The target is the radical SAM core domain of mitochondrial lipoyl synthase from Zygosaccharomyces rouxii: GNDKSKATATIMLLGDTCTRGCRFCSVKTNRKPGAPDPMEPENTAEAISRWGLGYVVLTTVDRDDLIDGGSHHLAETVRKIKQKAPNTLVETLAGDFRGDFQAVDVMAQSGLDVYAHNLETVESLTPHVRDRRATYRQSLNVLKRAKQTVPTLVTKTSLMLGLGETHEEVIQTLRDLREIKCDVVTFGQYMRPTKRHMKVVEYVTPEKFEFWKEQALEMGFL

The starting design is a 92-residue minibinder: MRLLREEREGNVTERVFEDEDGIVLVIIIREPREGLVIIEIIVPATFDFRKFLELSDELVVMYPDYERVEYVIRSFWDGGELYYELEVYLRR

No binding measurements enter this account; every structure and every outcome is predicted.

At the center of the site, binder strand 5 pairs with a target strand through backbone hydrogen bonds to target Thr8, Thr10 and Met12. Binder helix 1 rests against a target helix bearing Asn43, Glu46, Ala47, Arg50 and Trp51. Elsewhere, the binder's sheet meets target Arg20, Arg23 and Phe24 with acidic and hydrophobic side chains.

Residues below belong to the binder unless marked as the target's. Each mutant is made from and compared with the baseline, the best design so far.

## Mutant 1: S75T

The predicted consequence of S75T is strengthened binding. Ser75, on strand 5, hydrogen bonds to target Glu40, whereas Thr75 bonds to the backbone of target Gly15. On strand 6, Tyr84 also gains packing and a hydrogen bond with target Asn43. Threonine keeps the hydroxyl and adds a branch that suits strands, which may steady this stretch. S75T joins the baseline.

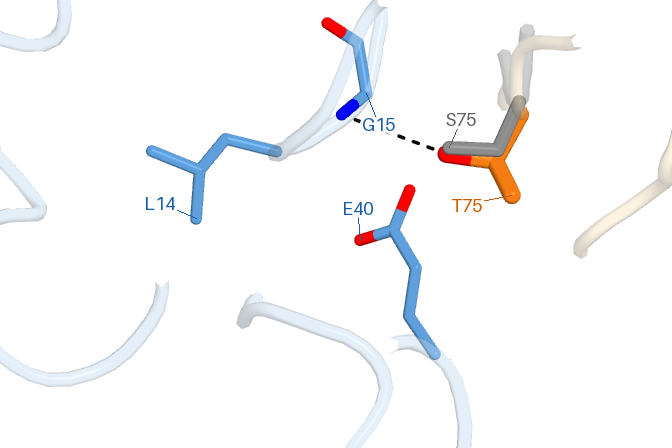
S75T with target Leu14, Gly15 and Glu40, showing the old side chain in gray, the new one in orange and target residues in blue. Here and below, any dashes link polar atoms that lie close in one sampled model; the discussion ignores those that don't recur across predictions.

## Mutant 2: R30M+F49D+D78Y

Under R30M+F49D+D78Y, modelled binding is severely impaired. In the baseline, Arg30 on strand 3 lies near the like charge of target Arg23, Phe49 on helix 1 rests on target Asn43, and Asp78 on strand 5 touches target Cys22 and Cys25. The mutant cannot be placed reliably on the target, so its contacts are unknown. Trading an aromatic ring for a charge at 49 or adding bulk at 78 could be costly, but neither is isolated. The baseline stands.

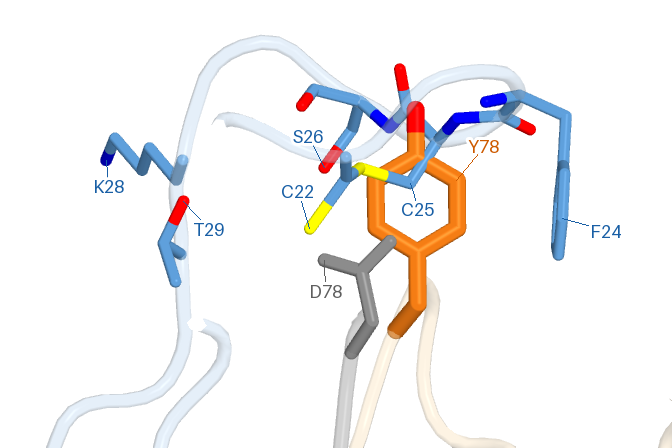
D78Y, with the mutant laid onto the earlier design's pose, near target Cys22, Phe24 and Cys25.

## Mutant 3: L53F

Next to the baseline, the L53F mutant is predicted to bind far worse. Leu53 projects from helix 1 into a patch formed by target Glu46, Ala47, Arg50 and Trp51. With phenylalanine there, no trustworthy bound arrangement emerges. Both residues are hydrophobic, so the likely problem is shape: a broad, rigid ring may not fit between the helices. Leu53 stays.

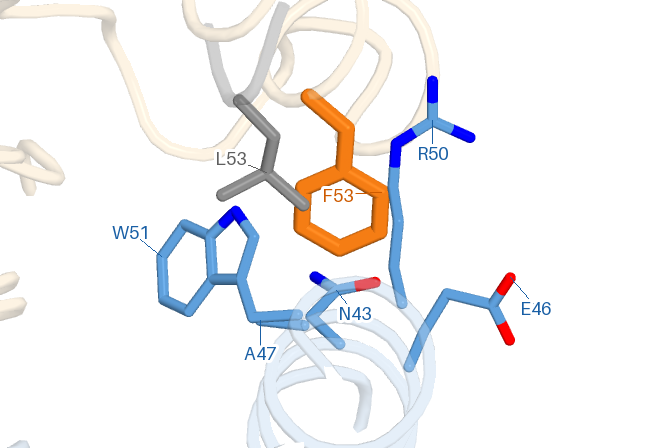
L53F with target Glu46, Ala47, Arg50 and Trp51.

## Mutant 4: I73L

Carrying I73L, the binder forms a computed interaction stronger than the baseline's. At this strand 5 position, both residues make backbone hydrogen bonds with target Thr10 and Met12 and lie against target Ile11. The contacts therefore do not explain the gain, although moving the branch farther from the backbone may improve the fit. I73L is carried forward with S75T.

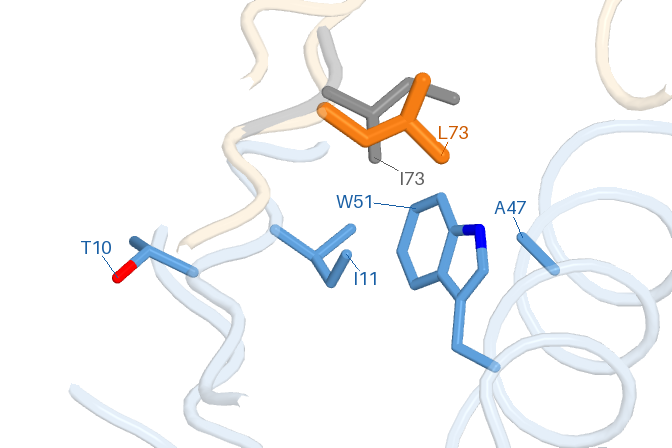
I73L with target Thr10, Ile11, Ala47 and Trp51.

## Mutant 5: Y83A

Predicted engagement of the target persists about unchanged with Y83A. Tyr83, on strand 6, leans on target Phe24, while alanine makes no lasting contact. Tyr84 also loses its hydrogen bond to target Asp37. The ring at 83 seems dispensable, perhaps because other sheet residues also cover target Phe24. With no gain, the edit is set aside.

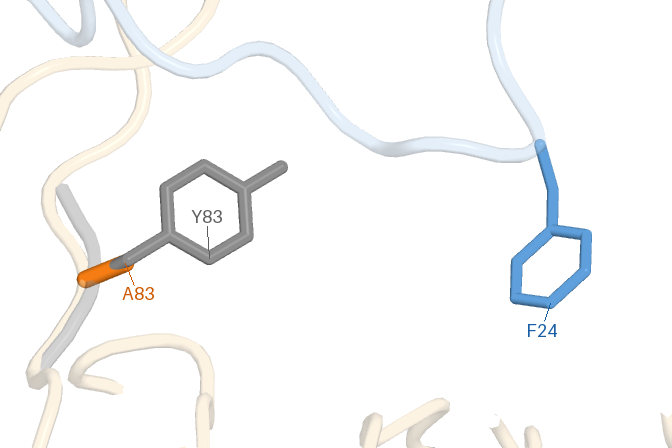
Y83A beside target Phe24.

## Mutant 6: E14D+F49M+D57N

The expected consequence of E14D+F49M+D57N is weakened binding. On strand 2, Asp14 forms a salt bridge with target Arg23, which Glu14 only grazes. On helix 1, Met49 keeps Phe49's contact with target Asn43 but not with target Ala47, and neutral Asn57 gives up the salt bridge to target Arg50. Binder Arg50 also loses its bridge to target Glu46 and settles against target Arg50. The losses along the helix plausibly outweigh the new bridge, though their shares are unknown. None of the edits is kept.

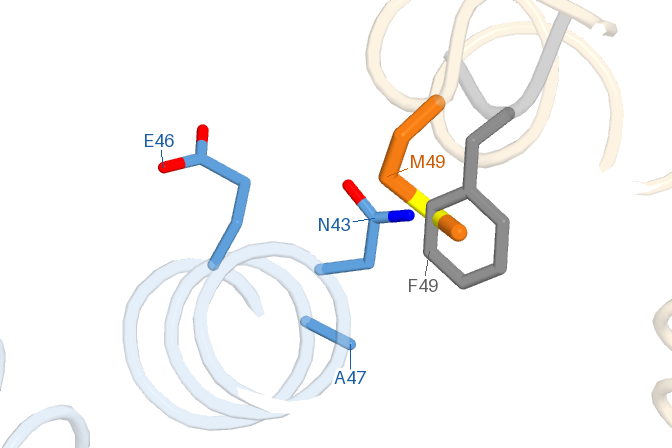
F49M with target Asn43, Glu46 and Ala47.

## Mutant 7: I28S+R50K+L86Y

Under I28S+R50K+L86Y, predicted binding is impaired. On strand 3, the small Ser28 loses Ile28's contact with target Arg23. On helix 1, Lys50 retains the positive charge but not arginine's packing and salt bridge with target Glu46. Tyr86 on strand 6 touches target Trp51 as leucine does, while Tyr84 loses its bond to target Asp37. Any of these changes may contribute, and position 50 shows that conserving a charge need not conserve a contact. The baseline is retained.

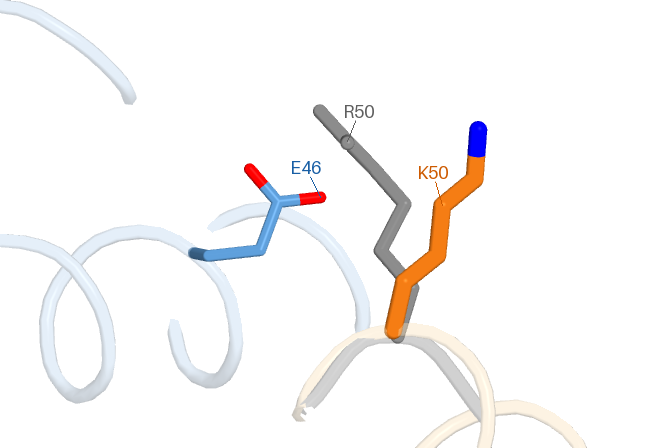
R50K beside target Glu46.

## Mutant 8: E40N

The E40N mutant is modelled to bind about as well as the baseline. Glu40, on binder strand 4, forms a salt bridge with target Arg20. Asparagine merely brushes that arginine, and binder Arg30 now lies near it too. The bridge seems to add little on its own, as can happen when water competes for charged groups. The binder keeps Glu40.

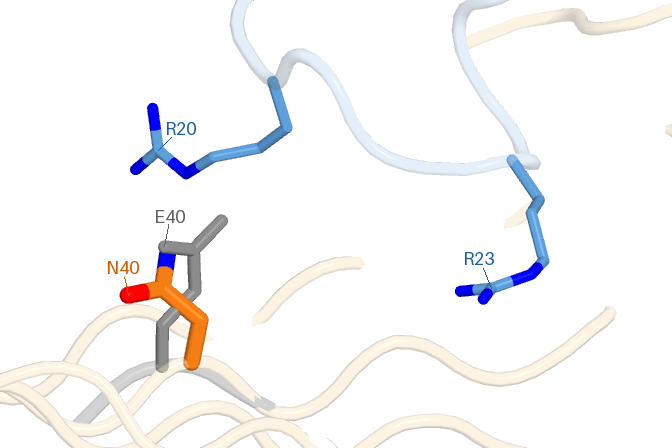
E40N with target Arg20 and Arg23.

## Mutant 9: E54D+R68P+V69I

With E54D+R68P+V69I, the binder's predicted interaction is stronger than the baseline's. On helix 1, Asp54 turns a marginal contact with target Arg50 into a salt bridge. On strand 5, Pro68 lightly touches target Asn2, Lys4 and Ala7, where Arg68 has no stable partner, and Ile69 maintains the backbone pairing with target Thr8. Neighboring Glu67 gains packing and a hydrogen bond with target Gly1, although Arg30 approaches the like charge of target Arg20.

Better charge pairing and a stiffer start to the strand could both help, but no single edit can take the credit. All three enter the baseline.

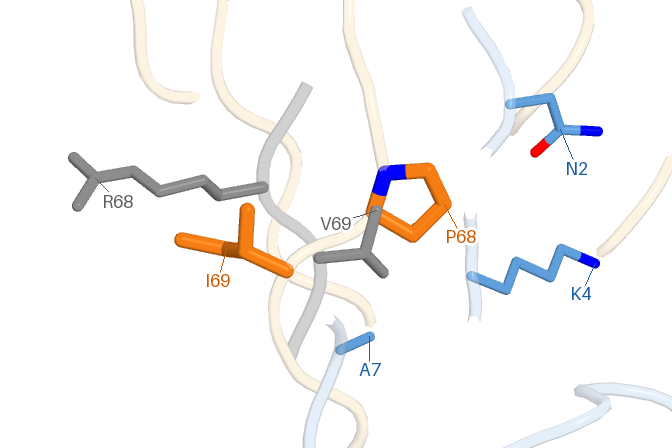
R68P+V69I with target Asn2, Lys4 and Ala7.

## Mutant 10: V72T+W77N+D78V

Computed engagement of the target wanes with V72T+W77N+D78V. All three sit on strand 5. Trp77 makes backbone hydrogen bonds with target Asp16 and Cys18 and lies against target Pro33 and Gly34, whereas Asn77 only skims this region. Position 72 still grazes target Thr10, and position 78 still touches target Cys18. Farther away, Val24 loses target Phe24 and binder Glu40 loses its bridge to target Arg20. The largest local change is at 77, making it the leading suspect. The edits are dropped.

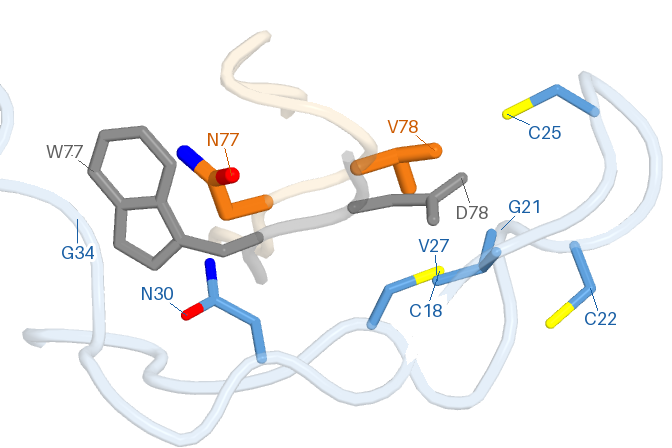
W77N+D78V with target Cys18, Cys22, Cys25 and Gly34.

## Mutant 11: V24I+R74W+F76G

The modelled result of V24I+R74W+F76G is weaker binding. Ile24, on strand 3, loses valine's contact with target Phe24. On strand 5, Trp74 meets target Met12 as arginine does, but Gly76 gives up Phe76's packing against target Cys18 and scarcely reaches target Asp16. The salt bridges from binder Glu14 and Glu40 to target Arg23 and Arg20 also disappear. Glycine removes a side chain and can loosen a strand, though the other edits may share the blame. The baseline holds.

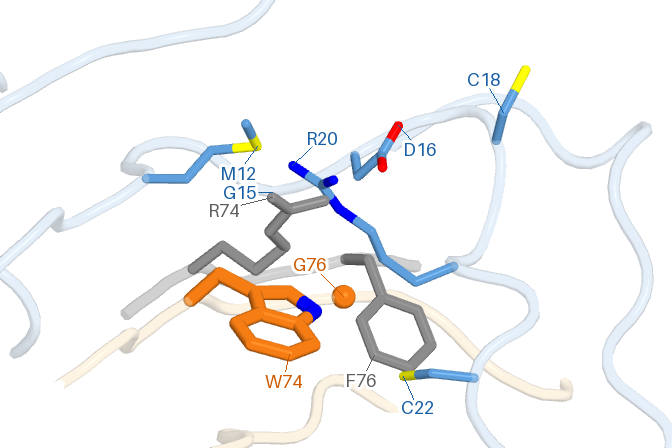
R74W+F76G with target Met12, Asp16, Cys18 and Arg20.

## Mutant 12: L25K

Under L25K, predicted binding is essentially preserved. Leu25, on strand 3, has only a glancing contact with target Phe24, and lysine has no persistent one. Elsewhere, Asp78 gains contact with target Cys25 while Glu67 loses its hydrogen bond to target Gly1. So peripheral a position apparently tolerates a charge. The edit is not adopted.

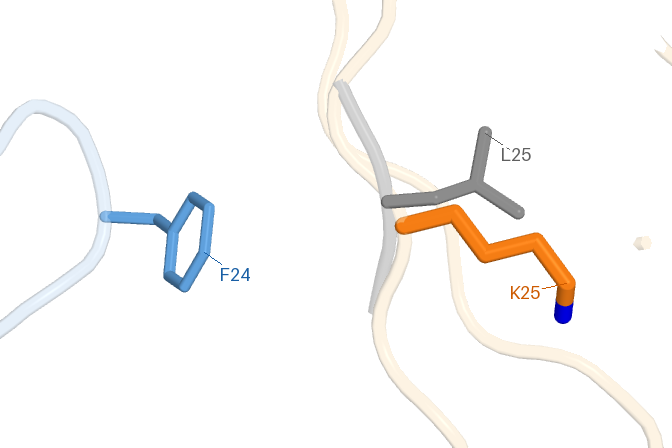
L25K near target Phe24.

## Mutant 13: E67L+Y71F+L73V

Compared with the baseline, the E67L+Y71F+L73V mutant is expected to bind worse. Along strand 5, Leu67 trades the hydrogen bond and packing with target Gly1 for contact with target Asn2. Phe71 retains tyrosine's contacts with target Ala7, Ala9, Trp51 and Leu53, and Val73 touches target Trp51 as well as Ile11. Both keep their backbone pairing, but Val24 loses target Phe24 and Asp78 loses target Cys18.

Since isoleucine also trails leucine at 73, branching next to the backbone may be unfavorable there, though this mutant cannot separate that from its other changes. The baseline is unchanged.

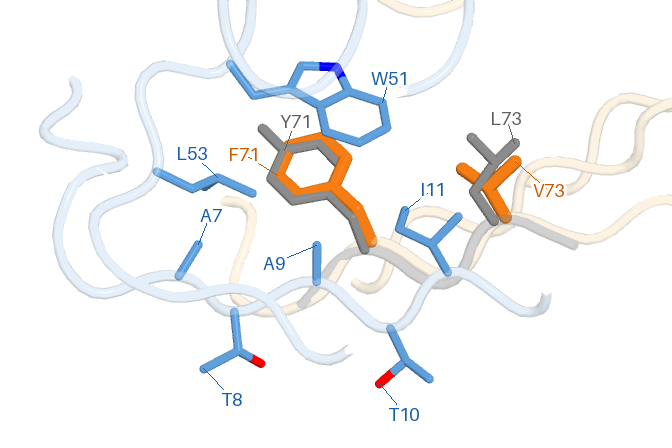
Y71F+L73V with target Ala7, Ala9, Ile11, Trp51 and Leu53.

## Mutant 14: L53T

Carrying L53T, the binder forms a far weaker predicted interaction than the baseline does. On helix 1, Leu53 nestles against target Glu46, Ala47 and Arg50. Thr53 instead touches target Ala47, Arg50 and Trp51 and hydrogen bonds to that arginine, while Ser56 gains a bond to target Trp51. However, Asp57 loses its bridge to target Arg50, the Arg50 residues of the two chains crowd together, and Tyr84 loses its bond to target Asp37.

New hydrogen bonds seem a poor substitute for well-fitted hydrophobic packing. Together with L53F, this suggests a need for both leucine's shape and its nonpolar character. Leu53 is retained.

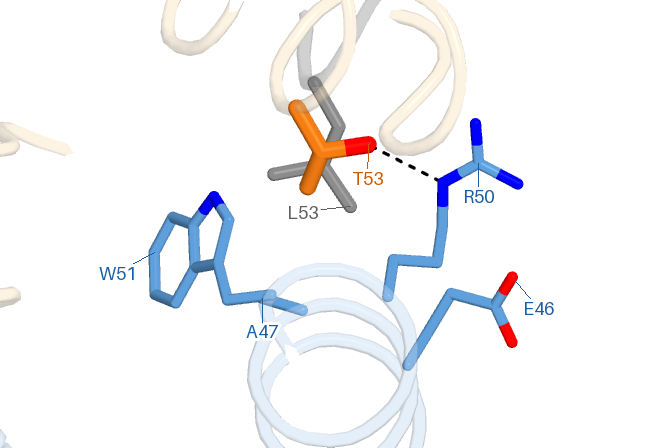
L53T with target Glu46, Ala47, Arg50 and Trp51.

## Mutant 15: D78V

Modelled engagement of the target stays about level with D78V. On strand 5, valine keeps aspartate's contact with target Cys18 and adds target Cys25. Meanwhile, Val24 loses target Phe24, and Arg74 nears the like charge of target Arg20. A negative charge at 78 appears unnecessary, but removing it brings no clear benefit, so Asp78 stays.

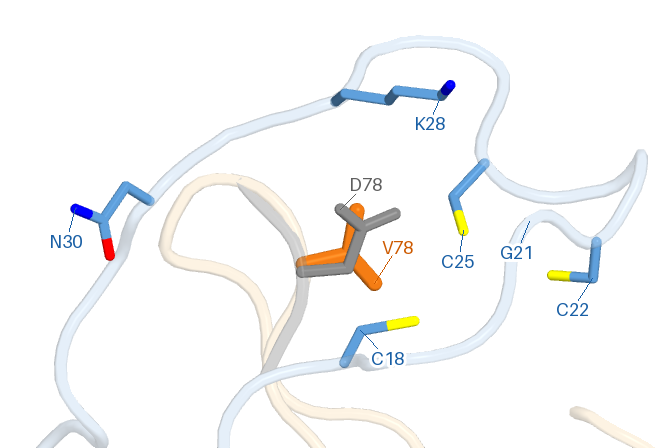
D78V with target Cys18, Cys22 and Cys25.

## Mutant 16: V72T

The predicted consequence of V72T is preserved binding. Valine and threonine have similar shapes, and either just grazes target Thr10 from strand 5. Again Val24 loses target Phe24 and Arg74 approaches target Arg20. Because V72T and D78V are each tolerated alone, W77N is the likeliest cause of the decline in mutant 10, although a combined effect remains possible. The baseline keeps Val72.

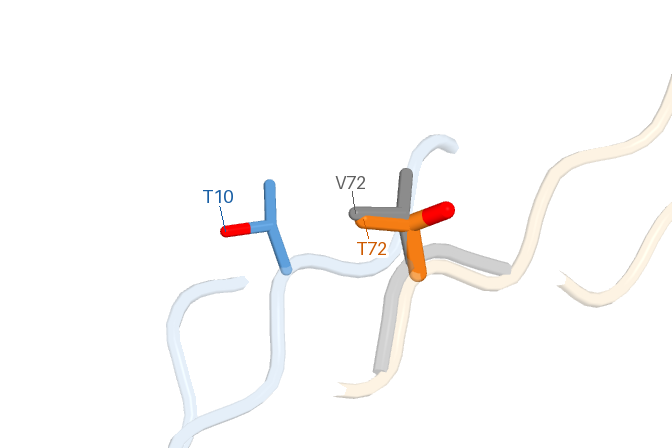
V72T beside target Thr10.

## The resulting design and the target's preferences

The best design overall is mutant 9, which carries E54D+R68P+V69I+I73L+S75T. It is predicted to bind far better than the starting design, and its interface is modelled with confidence.

Its sequence is: MRLLREEREGNVTERVFEDEDGIVLVIIIREPREGLVIIEIIVPATFDFRKFLDLSDELVVMYPDYEPIEYVLRTFWDGGELYYELEVYLRR

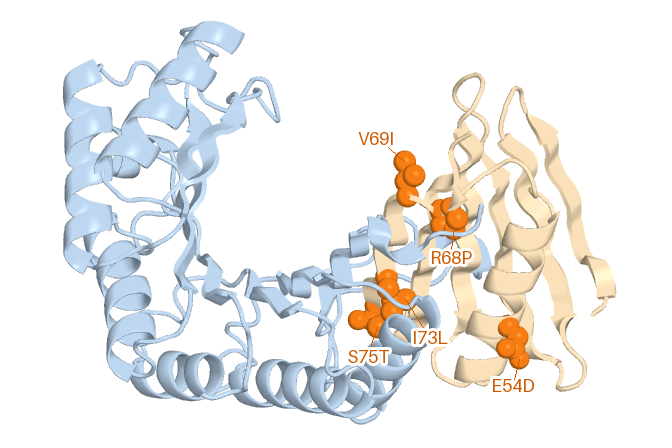
The whole final complex, with the target in pale blue, the binder in pale orange and side chains that differ from the start as orange spheres.

The predictions favor a binder whose strand 5 pairs with the target backbone through positions 69, 71, 73, 75 and 77. Along it, they prefer leucine at 73 against target Ile11, threonine at 75 near target Gly15, and probably a large aromatic residue at 77 against target Pro33 and Gly34. The best design also keeps aromatic rings at 71 and 76 and has Pro68 and Ile69, though their separate contributions are unresolved.

On helix 1, the predictions most clearly favor leucine at 53. Evidence from combined edits supports surrounding it with phenylalanine at 49, arginine at 50, and aspartates at 54 and 57 facing target Arg50. Positions 25, 40, 72, 78 and 83 each tolerate the single edit tried.

The changes to avoid, by these predictions, are a bulky ring or a small polar residue at 53 and, less certainly, a charge at 49, tyrosine at 78, loss of the acid at 57, or removal of the rings at 76 and 77.